# A minibinder against a Sulfuricella membrane protein

The binder covers a surface formed by a proline-rich loop, short helical segments and the edge of a strand. This surface belongs to a membrane protein from an unclassified Sulfuricella, and the sequence used may be only one domain of it.

Target sequence: MLRALLTASLLLQLTACATTPAPIARGPFMPVSLKQALSAEAVGSRVRWGGMVISVAPLKTESCFEILSRPLDSDGEPQQTDQTEGRFIACGAGFYDPAAYPAGREITFVGSVQAPAECKIGAYEFSCPRLAIESLHLWPKLEPHYYRYYDPFWGPWPYRHPYWLY

Starting binder, 81 residues: QNPDSAEARKAAIEELRQIIREIQQPGRDAKKLIRQLEALLKRASEGLSIFVNSLIQALKEGSEEGIEMVIDKFEKAMAAQ

Predicted structure:
Amino acid sequence: MLRALLTASLLLQLTACATTPAPIARGPFMPVSLKQALSAEAVGSRVRWGGMVISVAPLKTESCFEILSRPLDSDGEPQQTDQTEGRFIACGAGFYDPAAYPAGREITFVGSVQAPAECKIGAYEFSCPRLAIESLHLWPKLEPHYYRYYDPFWGPWPYRHPYWLY
Amino acid sequence: QNPDSAEARKAAIEELRQIIREIQQPGRDAKKLIRQLEALLKRASEGLSIFVNSLIQALKEGSEEGIEMVIDKFEKAMAAQ
């Protein structure tokens, strides 16, 4: 019993390190590109796509995200690169508050490819790949590179020393 | 050959069906099948390449669930045509 409890505790610690977030972890996923997603054969393919939030539009019974696509790393996180296949639309049932998903945040979806949506950037109209959301993960805000190591995240010493040191 | 012609598309679909039959046999040679799929990919239309790429990935990962998912999706897509 004691050896089994210690072994289980060690295994849990090992699995907590550098893992894909549970909402986006369960495959299998088809490697469908955004270009391929415009074809009829793509409809119904289960994919994992991600990138940067451009906007969220709540509608009557669903909400739709507009995303600038980015390649994903092995954990499913959008890479910090200028590379993109373009935009895709991800729609899910219910209300997604645009204030909770502001432009510039990084997000990953798991879902099913749908028939393309019609998209518009300014006066330019085009067919956009479309995804029906199964699950999603909103990544933490990006922080400056060096501040994770040397950032005085507690702030300068005076902030830890309130007036009323009583 | 033009991968978008009706004749080229039919030939590529039939080639993929033959590869799928081999994938479903006991004792399949995954490395051989991946090579065949990679060669087919060079001639596949964008739509067909979805299934070809997905089978390559599933074979490389050793994912039986992935293989079954792709085959099911392919058969449904062909039946709808």
């Amino acid at each position: 019993m004691l050896r089994a409890l210690l072994t289980a505790s060690l295994l849990l610690q090992l699995t907590a390190c550098a893992t894909t977030p549970a909402p986006i972890a369960r495959g299998p996923f088809m490697p469908v590109s955004l270009k391929q997603a415009l074809s009829a054969e793509a409809v119904g393919s289960r994919v994992r796509w991600g990138g940067m939030v451009i906007s969220v539009a709540p509608l009557k019974t669903e909400s739709c995200f507009e995303i600038l696509s980015r390649p994903l790393d092995s954990d499913g996180e959008p890479q910090q690169t200028d590379q993109t296949e373009g935009r895709f639309i991800a729609c899910g049932a219910g209300f997604y508050d645009p204030a909770a998903y502001p432009a510039g945040r990084e997000i990953t979806f798991v879902g099913s490819v749908q028939a393309p949506a019609e998209c518009k950037i300014g006066a330019y109209e085009f067919s956009c790949p479309r995804l029906a959301i199964e699950s999603l993960h909103l990544w933490p805000k990006l922080e400056p590179h060096y501040y994770r190591y040397y950032d005085p995240f507690w702030g300068p010493w005076p902030y830890r020393h309130p007036y009323w040191l009583y | 050959q033009n991968p978008d012609s009706a004749e080229a598309r039919k030939a590529a679909i039939e080639e993929l069906r033959q590869i799928i039959r081999e994938i479903q046999q006991p004792g399949r040679d995954a490395k051989k099948l991946i090579r065949q799929l990679e060669a087919l990919l060079k001639r596949a239309s964008e739509g067909l390449s979805i299934f070809v790429n997905s089978l390559i990935q599933a074979l490389k990962e050793g994912s039986e669930e992935g293989i079954e998912m792709v085959i099911d999706k392919f058969e449904k897509a062909m039946a709808a045509q």

At the start, binder helix 3 lies against the target's Lys35, Gln36, Glu41 and Ala42 and reaches the loop from Phe29 to Pro31. Helix 4 meets target Pro28, Met30 and the stretch from Glu41 to Ser45, while helix 1 supplies a salt bridge to Glu41.

All structures here are computed, and each change in binding reflects how a prediction model rates the variant's interface, with nothing measured. Mutations are always in the binder, and each variant is compared with its parent, the best design up to that point.

## Helix 3 beside the target's helical segments

The variant p.Gly47Asn scores far below the starting design. Gly47 only grazes the target's Ser39 and Glu41, and with asparagine the model finds no reliable binding pose. Glycine may be leaving room for a close approach that a side chain would obstruct.

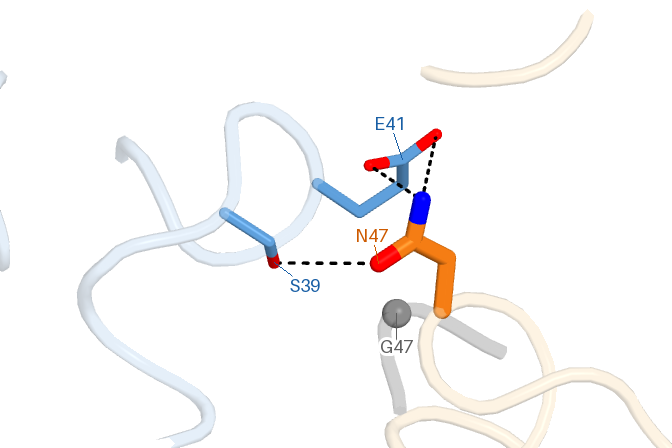
Close-up of p.Gly47Asn near target Ser39 and Glu41, with the old side chain gray, the new one orange and target residues blue. Dashes in these pictures mark polar contacts in a single prediction; only those that persist from model to model count as bonds in the text.

The pair p.Glu46Leu/p.Val70Ala gives a large predicted gain. Glu46 forms a salt bridge with target Lys35, whereas leucine packs against both Lys35 and Gln36, whose side chains offer nonpolar carbon beneath their polar tips. Position 70 has no steady target contact either way.

Elsewhere, binder Ile50 gains contact with target Val32, Phe51 with Met30, and Met69 with Phe29. Binder Lys73 loses its hold on Ser45 and its hydrogen bonds to the Glu41 and Val43 backbone. Broader hydrophobic packing may explain the gain, though neither mutation is tested alone. Both are carried forward.

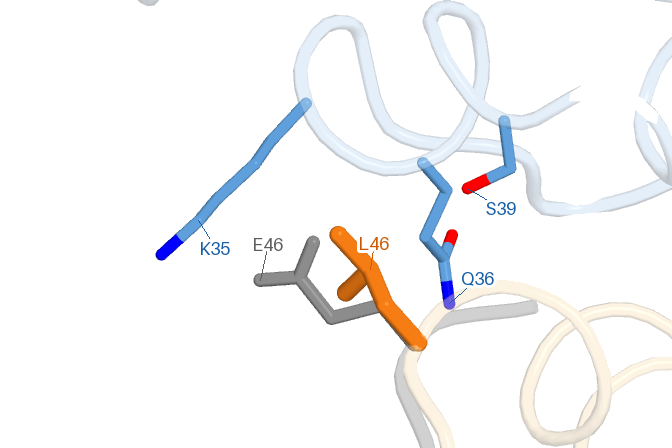
Close-up of p.Glu46Leu with target Lys35, Gln36 and Ser39.

Next, p.Ile50His/p.Ser54Tyr is predicted to be strongly deleterious. In the parent, Ile50 nestles among the target's Val32, Gln36, Glu41 and Ala42, and Ser54 rests on Met30. The variant has no dependable pose. A polar ring at 50 or a bulky one at 54 could each spoil this close fit.

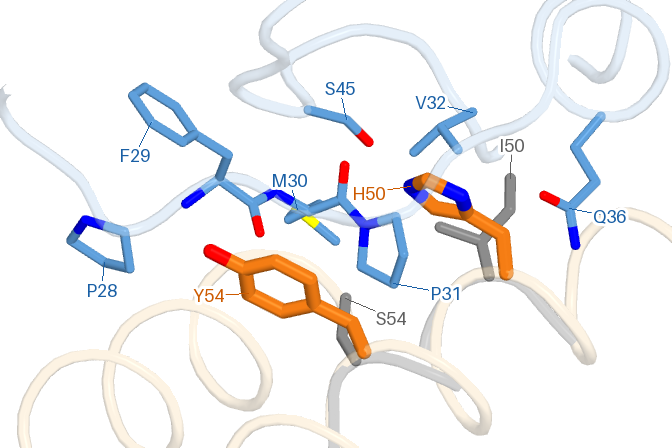
The p.Ile50His/p.Ser54Tyr variant laid onto the parent's pose, with target residues including Met30, Val32 and Gln36.

On its own, p.Leu46Val is expected to hurt. Valine keeps leucine's contact with target Gln36 but no longer reaches Lys35. Side-chain length therefore seems to matter here, and valine is also less suited to a helix. Leu46 stays.

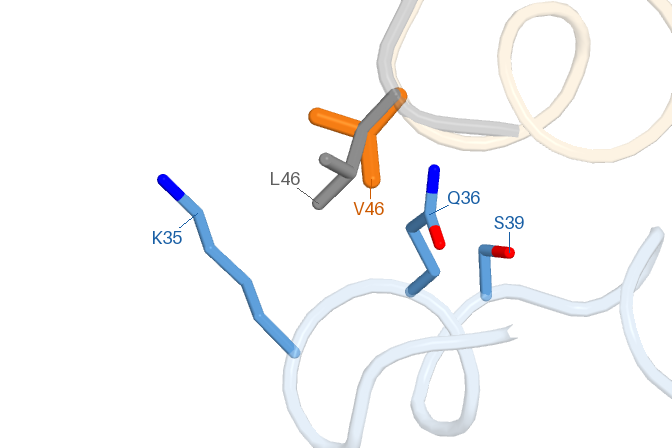
Close-up of p.Leu46Val with target Lys35, Gln36 and Ser39.

## Helices 3 and 4 across the middle of the site

For p.Phe51His/p.Lys73Asn, the result is a large predicted loss. The parent's Phe51 packs against target Met30 and Glu41, while Lys73 touches Met30 and Gly44 and hydrogen-bonds to the Gly44 backbone. The variant cannot be placed with confidence. Both mutations reduce the nonpolar surface beside Met30, and this result alone cannot separate their effects.

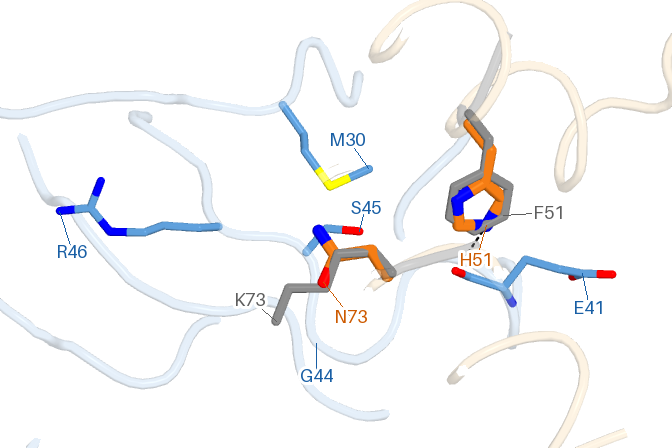
Close-up of p.Phe51His/p.Lys73Asn, with target residues including Met30, Glu41 and Gly44.

The combination p.Ile50Leu/p.Gly66Pro scores far below the parent. No convincing pose remains to show whether leucine can fill isoleucine's place between target Val32 and Ala42. Gly66 only brushes target Pro28, but a proline there could distort helix 4, so the loss need not come from position 50.

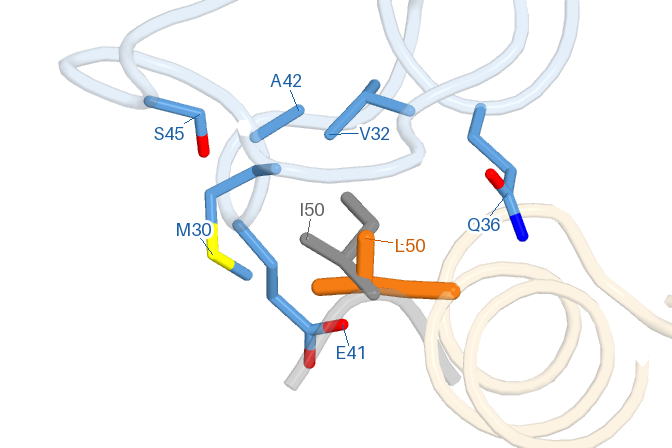
Close-up of p.Ile50Leu, with target residues including Val32, Gln36, Glu41 and Ala42.

With p.Leu46Ala/p.Ile50Gly/p.Ala77Ser, the prediction is that the change is very harmful. The model no longer settles on a pose. Shortening Leu46 and Ile50 removes much of the surface that meets the target from Val32 to Ala42, a plausible cause. Serine also adds polarity where Ala77 rests against target Glu41.

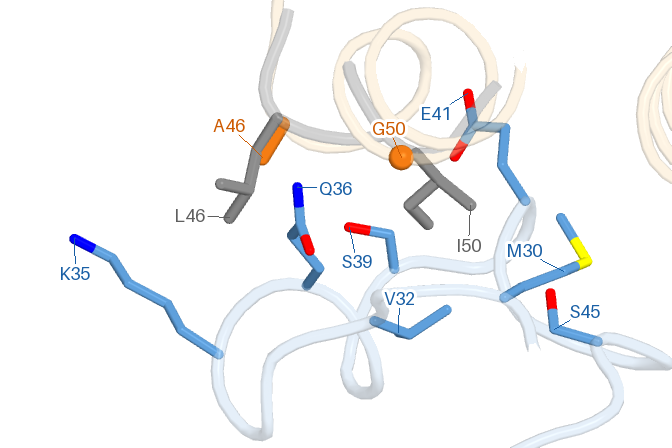
The p.Leu46Ala and p.Ile50Gly mutations laid onto the parent's pose, with target residues including Val32, Lys35, Gln36 and Glu41.

The variant p.Leu46Glu/p.Ser49Asn/p.Ala77Lys is expected to hurt substantially. It restores the starting glutamate at 46, alters the serine that hydrogen-bonds to target Gln36, and puts a long side chain in place of Ala77. Although lysine could in principle pair with target Glu41, no reliable pose emerges, and the cause cannot be assigned to one mutation.

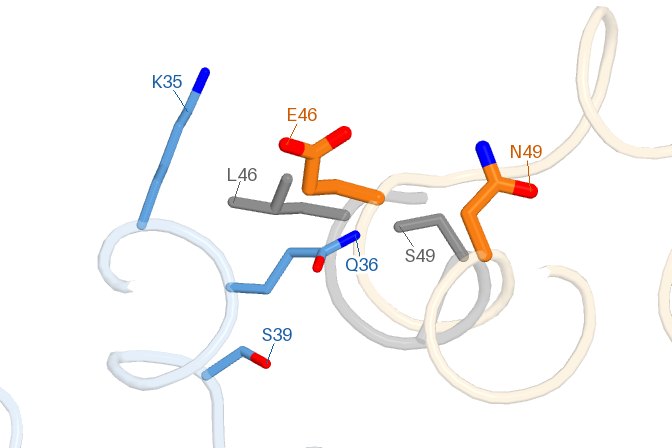
Close-up of p.Leu46Glu and p.Ser49Asn with target Lys35, Gln36 and Ser39.

## Around Glu41 and Met30

A large predicted loss follows p.Arg9Asp/p.Ser54Ala. Aspartate drops Arg9's salt bridge with target Glu41 and makes no steady contact. Ala54 keeps serine's contact with target Met30 and adds Pro31, while binder Ile50 slips away from Val32. Repulsion between Asp9 and Glu41 or the shifted packing could be responsible.

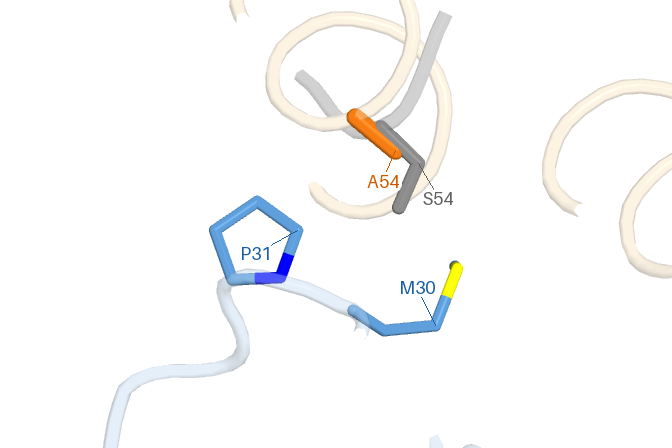
Close-up of p.Ser54Ala with target Met30 and Pro31.

By itself, p.Lys73Asn is predicted to be beneficial. Asparagine stays against target Met30 but, in this model, gives up lysine's packing and hydrogen bond at Gly44, so the contacts do not explain the gain. The result does suggest that the earlier loss with p.Phe51His/p.Lys73Asn stems from replacing Phe51. Asn73 joins the parent.

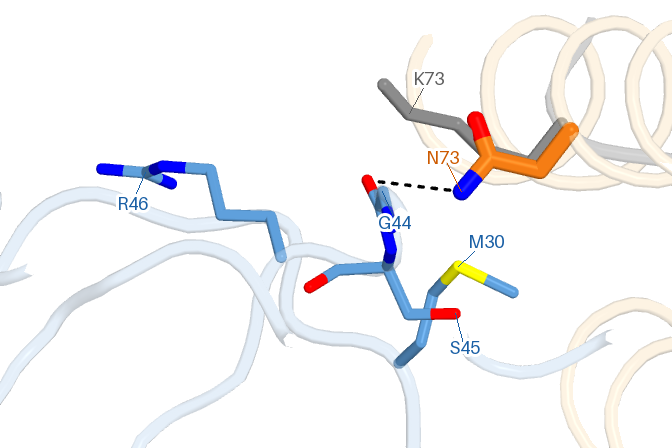
Close-up of p.Lys73Asn with target Met30, Gly44, Ser45 and Arg46.

## The Pro28 loop and the margins of the site

The triple mutation p.Ala6Pro/p.Ala8Asp/p.Ala58Phe scores above the parent. Positions 6 and 8 in helix 1 have no steady target contact before or after. Ala58 has none either, but phenylalanine reaches the target's Pro28, Phe29 and Met30, while binder Met69 loses contact with Phe29. An aromatic ring suits this nonpolar loop and is the likeliest contributor, though it is not tested alone. All three mutations are retained.

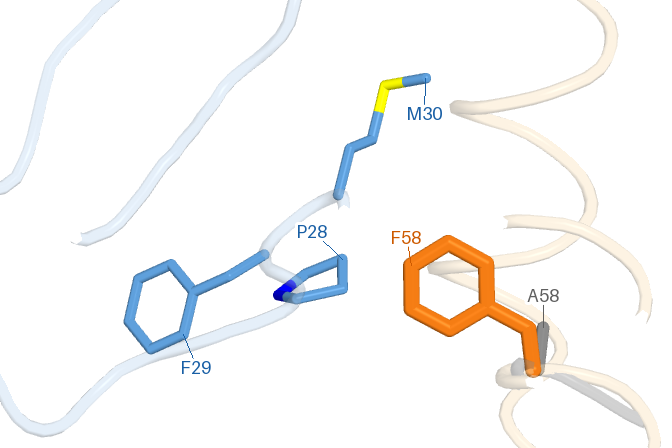
Close-up of p.Ala58Phe with target Pro28, Phe29 and Met30.

In helix 4, p.Glu65Ser is predicted to be neutral. Glutamate packs against target Pro28, and the shorter serine hardly reaches it, suggesting that this contact contributes little. The parent keeps Glu65.

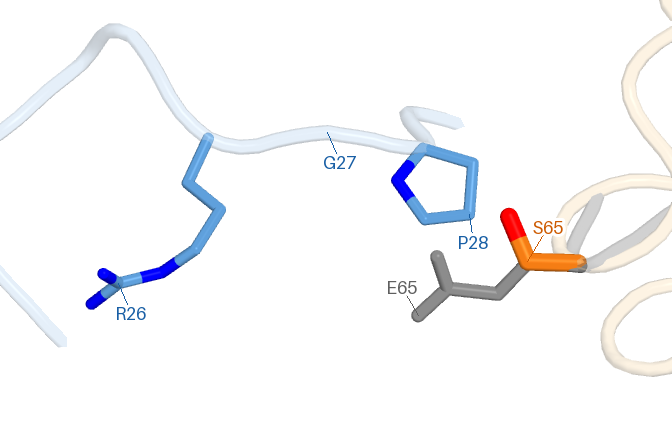
Close-up of p.Glu65Ser with target Arg26, Gly27 and Pro28.

Back in helix 3, p.Leu46His/p.Ile50Lys/p.Ser54Trp is predicted to be severely deleterious, and the model loses its pose. Histidine replaces the leucine lying along target Lys35 and Gln36, lysine brings a charge to the packed site beside Val32, and tryptophan adds bulk against Met30. Any of these could disrupt the interface.

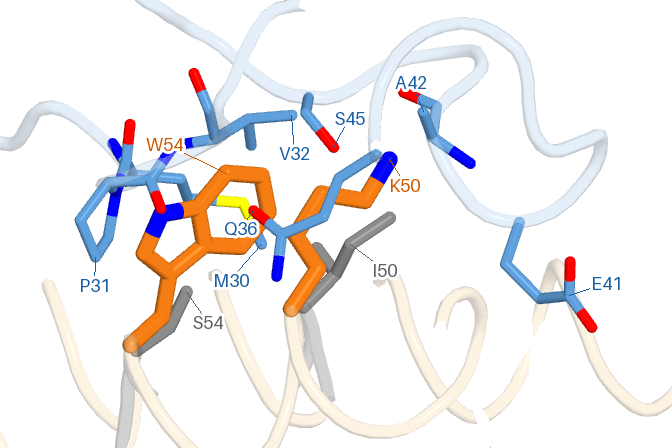
The p.Ile50Lys and p.Ser54Trp mutations laid onto the parent's pose, with target residues including Met30, Val32, Gln36 and Glu41.

The conservative p.Arg9Lys is predicted to be harmless, scoring about level with the parent. Lysine keeps the positive charge but loses the salt bridge to target Glu41. The bridge thus appears dispensable in this parent, which makes its loss a weak explanation for the p.Arg9Asp/p.Ser54Ala result. Arg9 is kept.

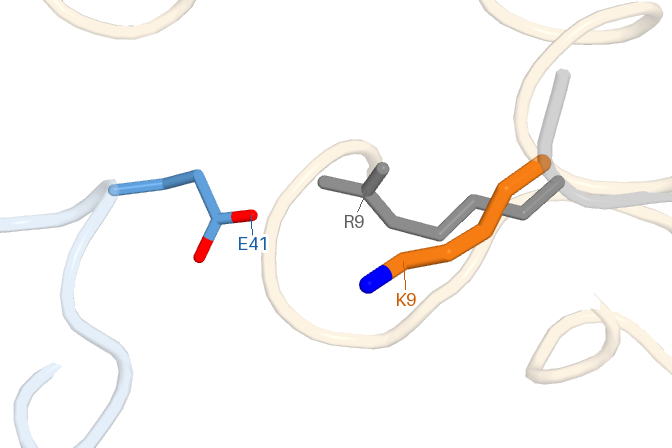
Close-up of p.Arg9Lys with target Glu41.

With p.Glu65Met, the predicted effect is neutral. Methionine packs against target Pro28 as glutamate does, and its greater hydrophobicity brings no evident advantage. The parent is unchanged.

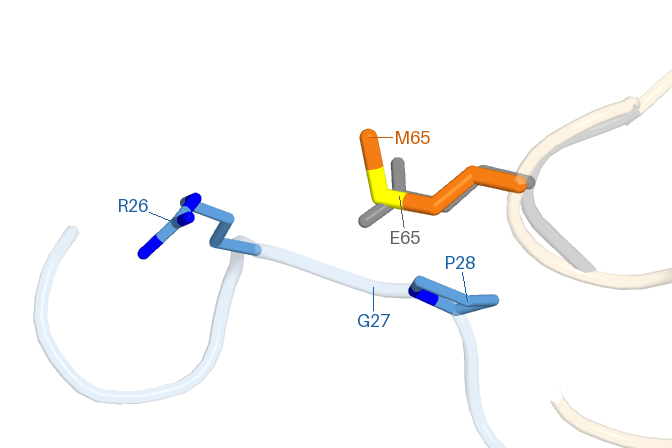
Close-up of p.Glu65Met with target Arg26, Gly27 and Pro28.

## The resulting interface

The best design carries p.Ala6Pro/p.Ala8Asp/p.Glu46Leu/p.Ala58Phe/p.Val70Ala/p.Lys73Asn. It scores far above the starting design, with a confidently predicted interface. In its model, binder Asn73 does hydrogen-bond to the target's Gly44 backbone, and Gln81 to Glu41.

Final binder: QNPDSPEDRKAAIEELRQIIREIQQPGRDAKKLIRQLEALLKRASLGLSIFVNSLIQFLKEGSEEGIEMAIDNFEKAMAAQ

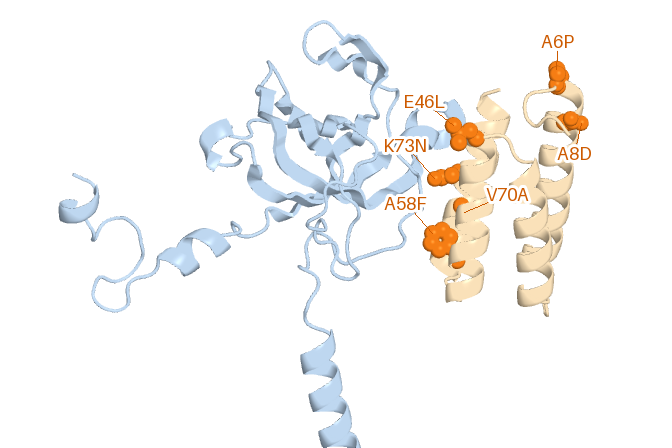
The final complex, with the target pale blue, the binder pale orange and side chains that differ from the start as orange spheres.

## What the predictions favor

The predictions favor a largely hydrophobic face on binder helix 3. Leu46 spans target Lys35 and Gln36, Ile50 fits between Val32 and Ala42, Phe51 meets Met30 and Glu41, and Phe58 covers Pro28 to Met30. Helix 4 adds Met69 against that loop and prefers asparagine to lysine at 73. Binder Ser49 and Gln57 supply hydrogen bonds to Gln36 and the Phe29 backbone, though their individual value is untested. Position 65 accepts glutamate, serine or methionine, and position 9 accepts arginine or lysine.

The clearest substitutions to avoid are asparagine at Gly47, valine at Leu46 and, by inference, histidine at Phe51. Replacing Ile50, placing a large ring at 54, proline at 66 or aspartate at 9, and changing Ala77 all accompany large predicted losses, but only in combination with other mutations.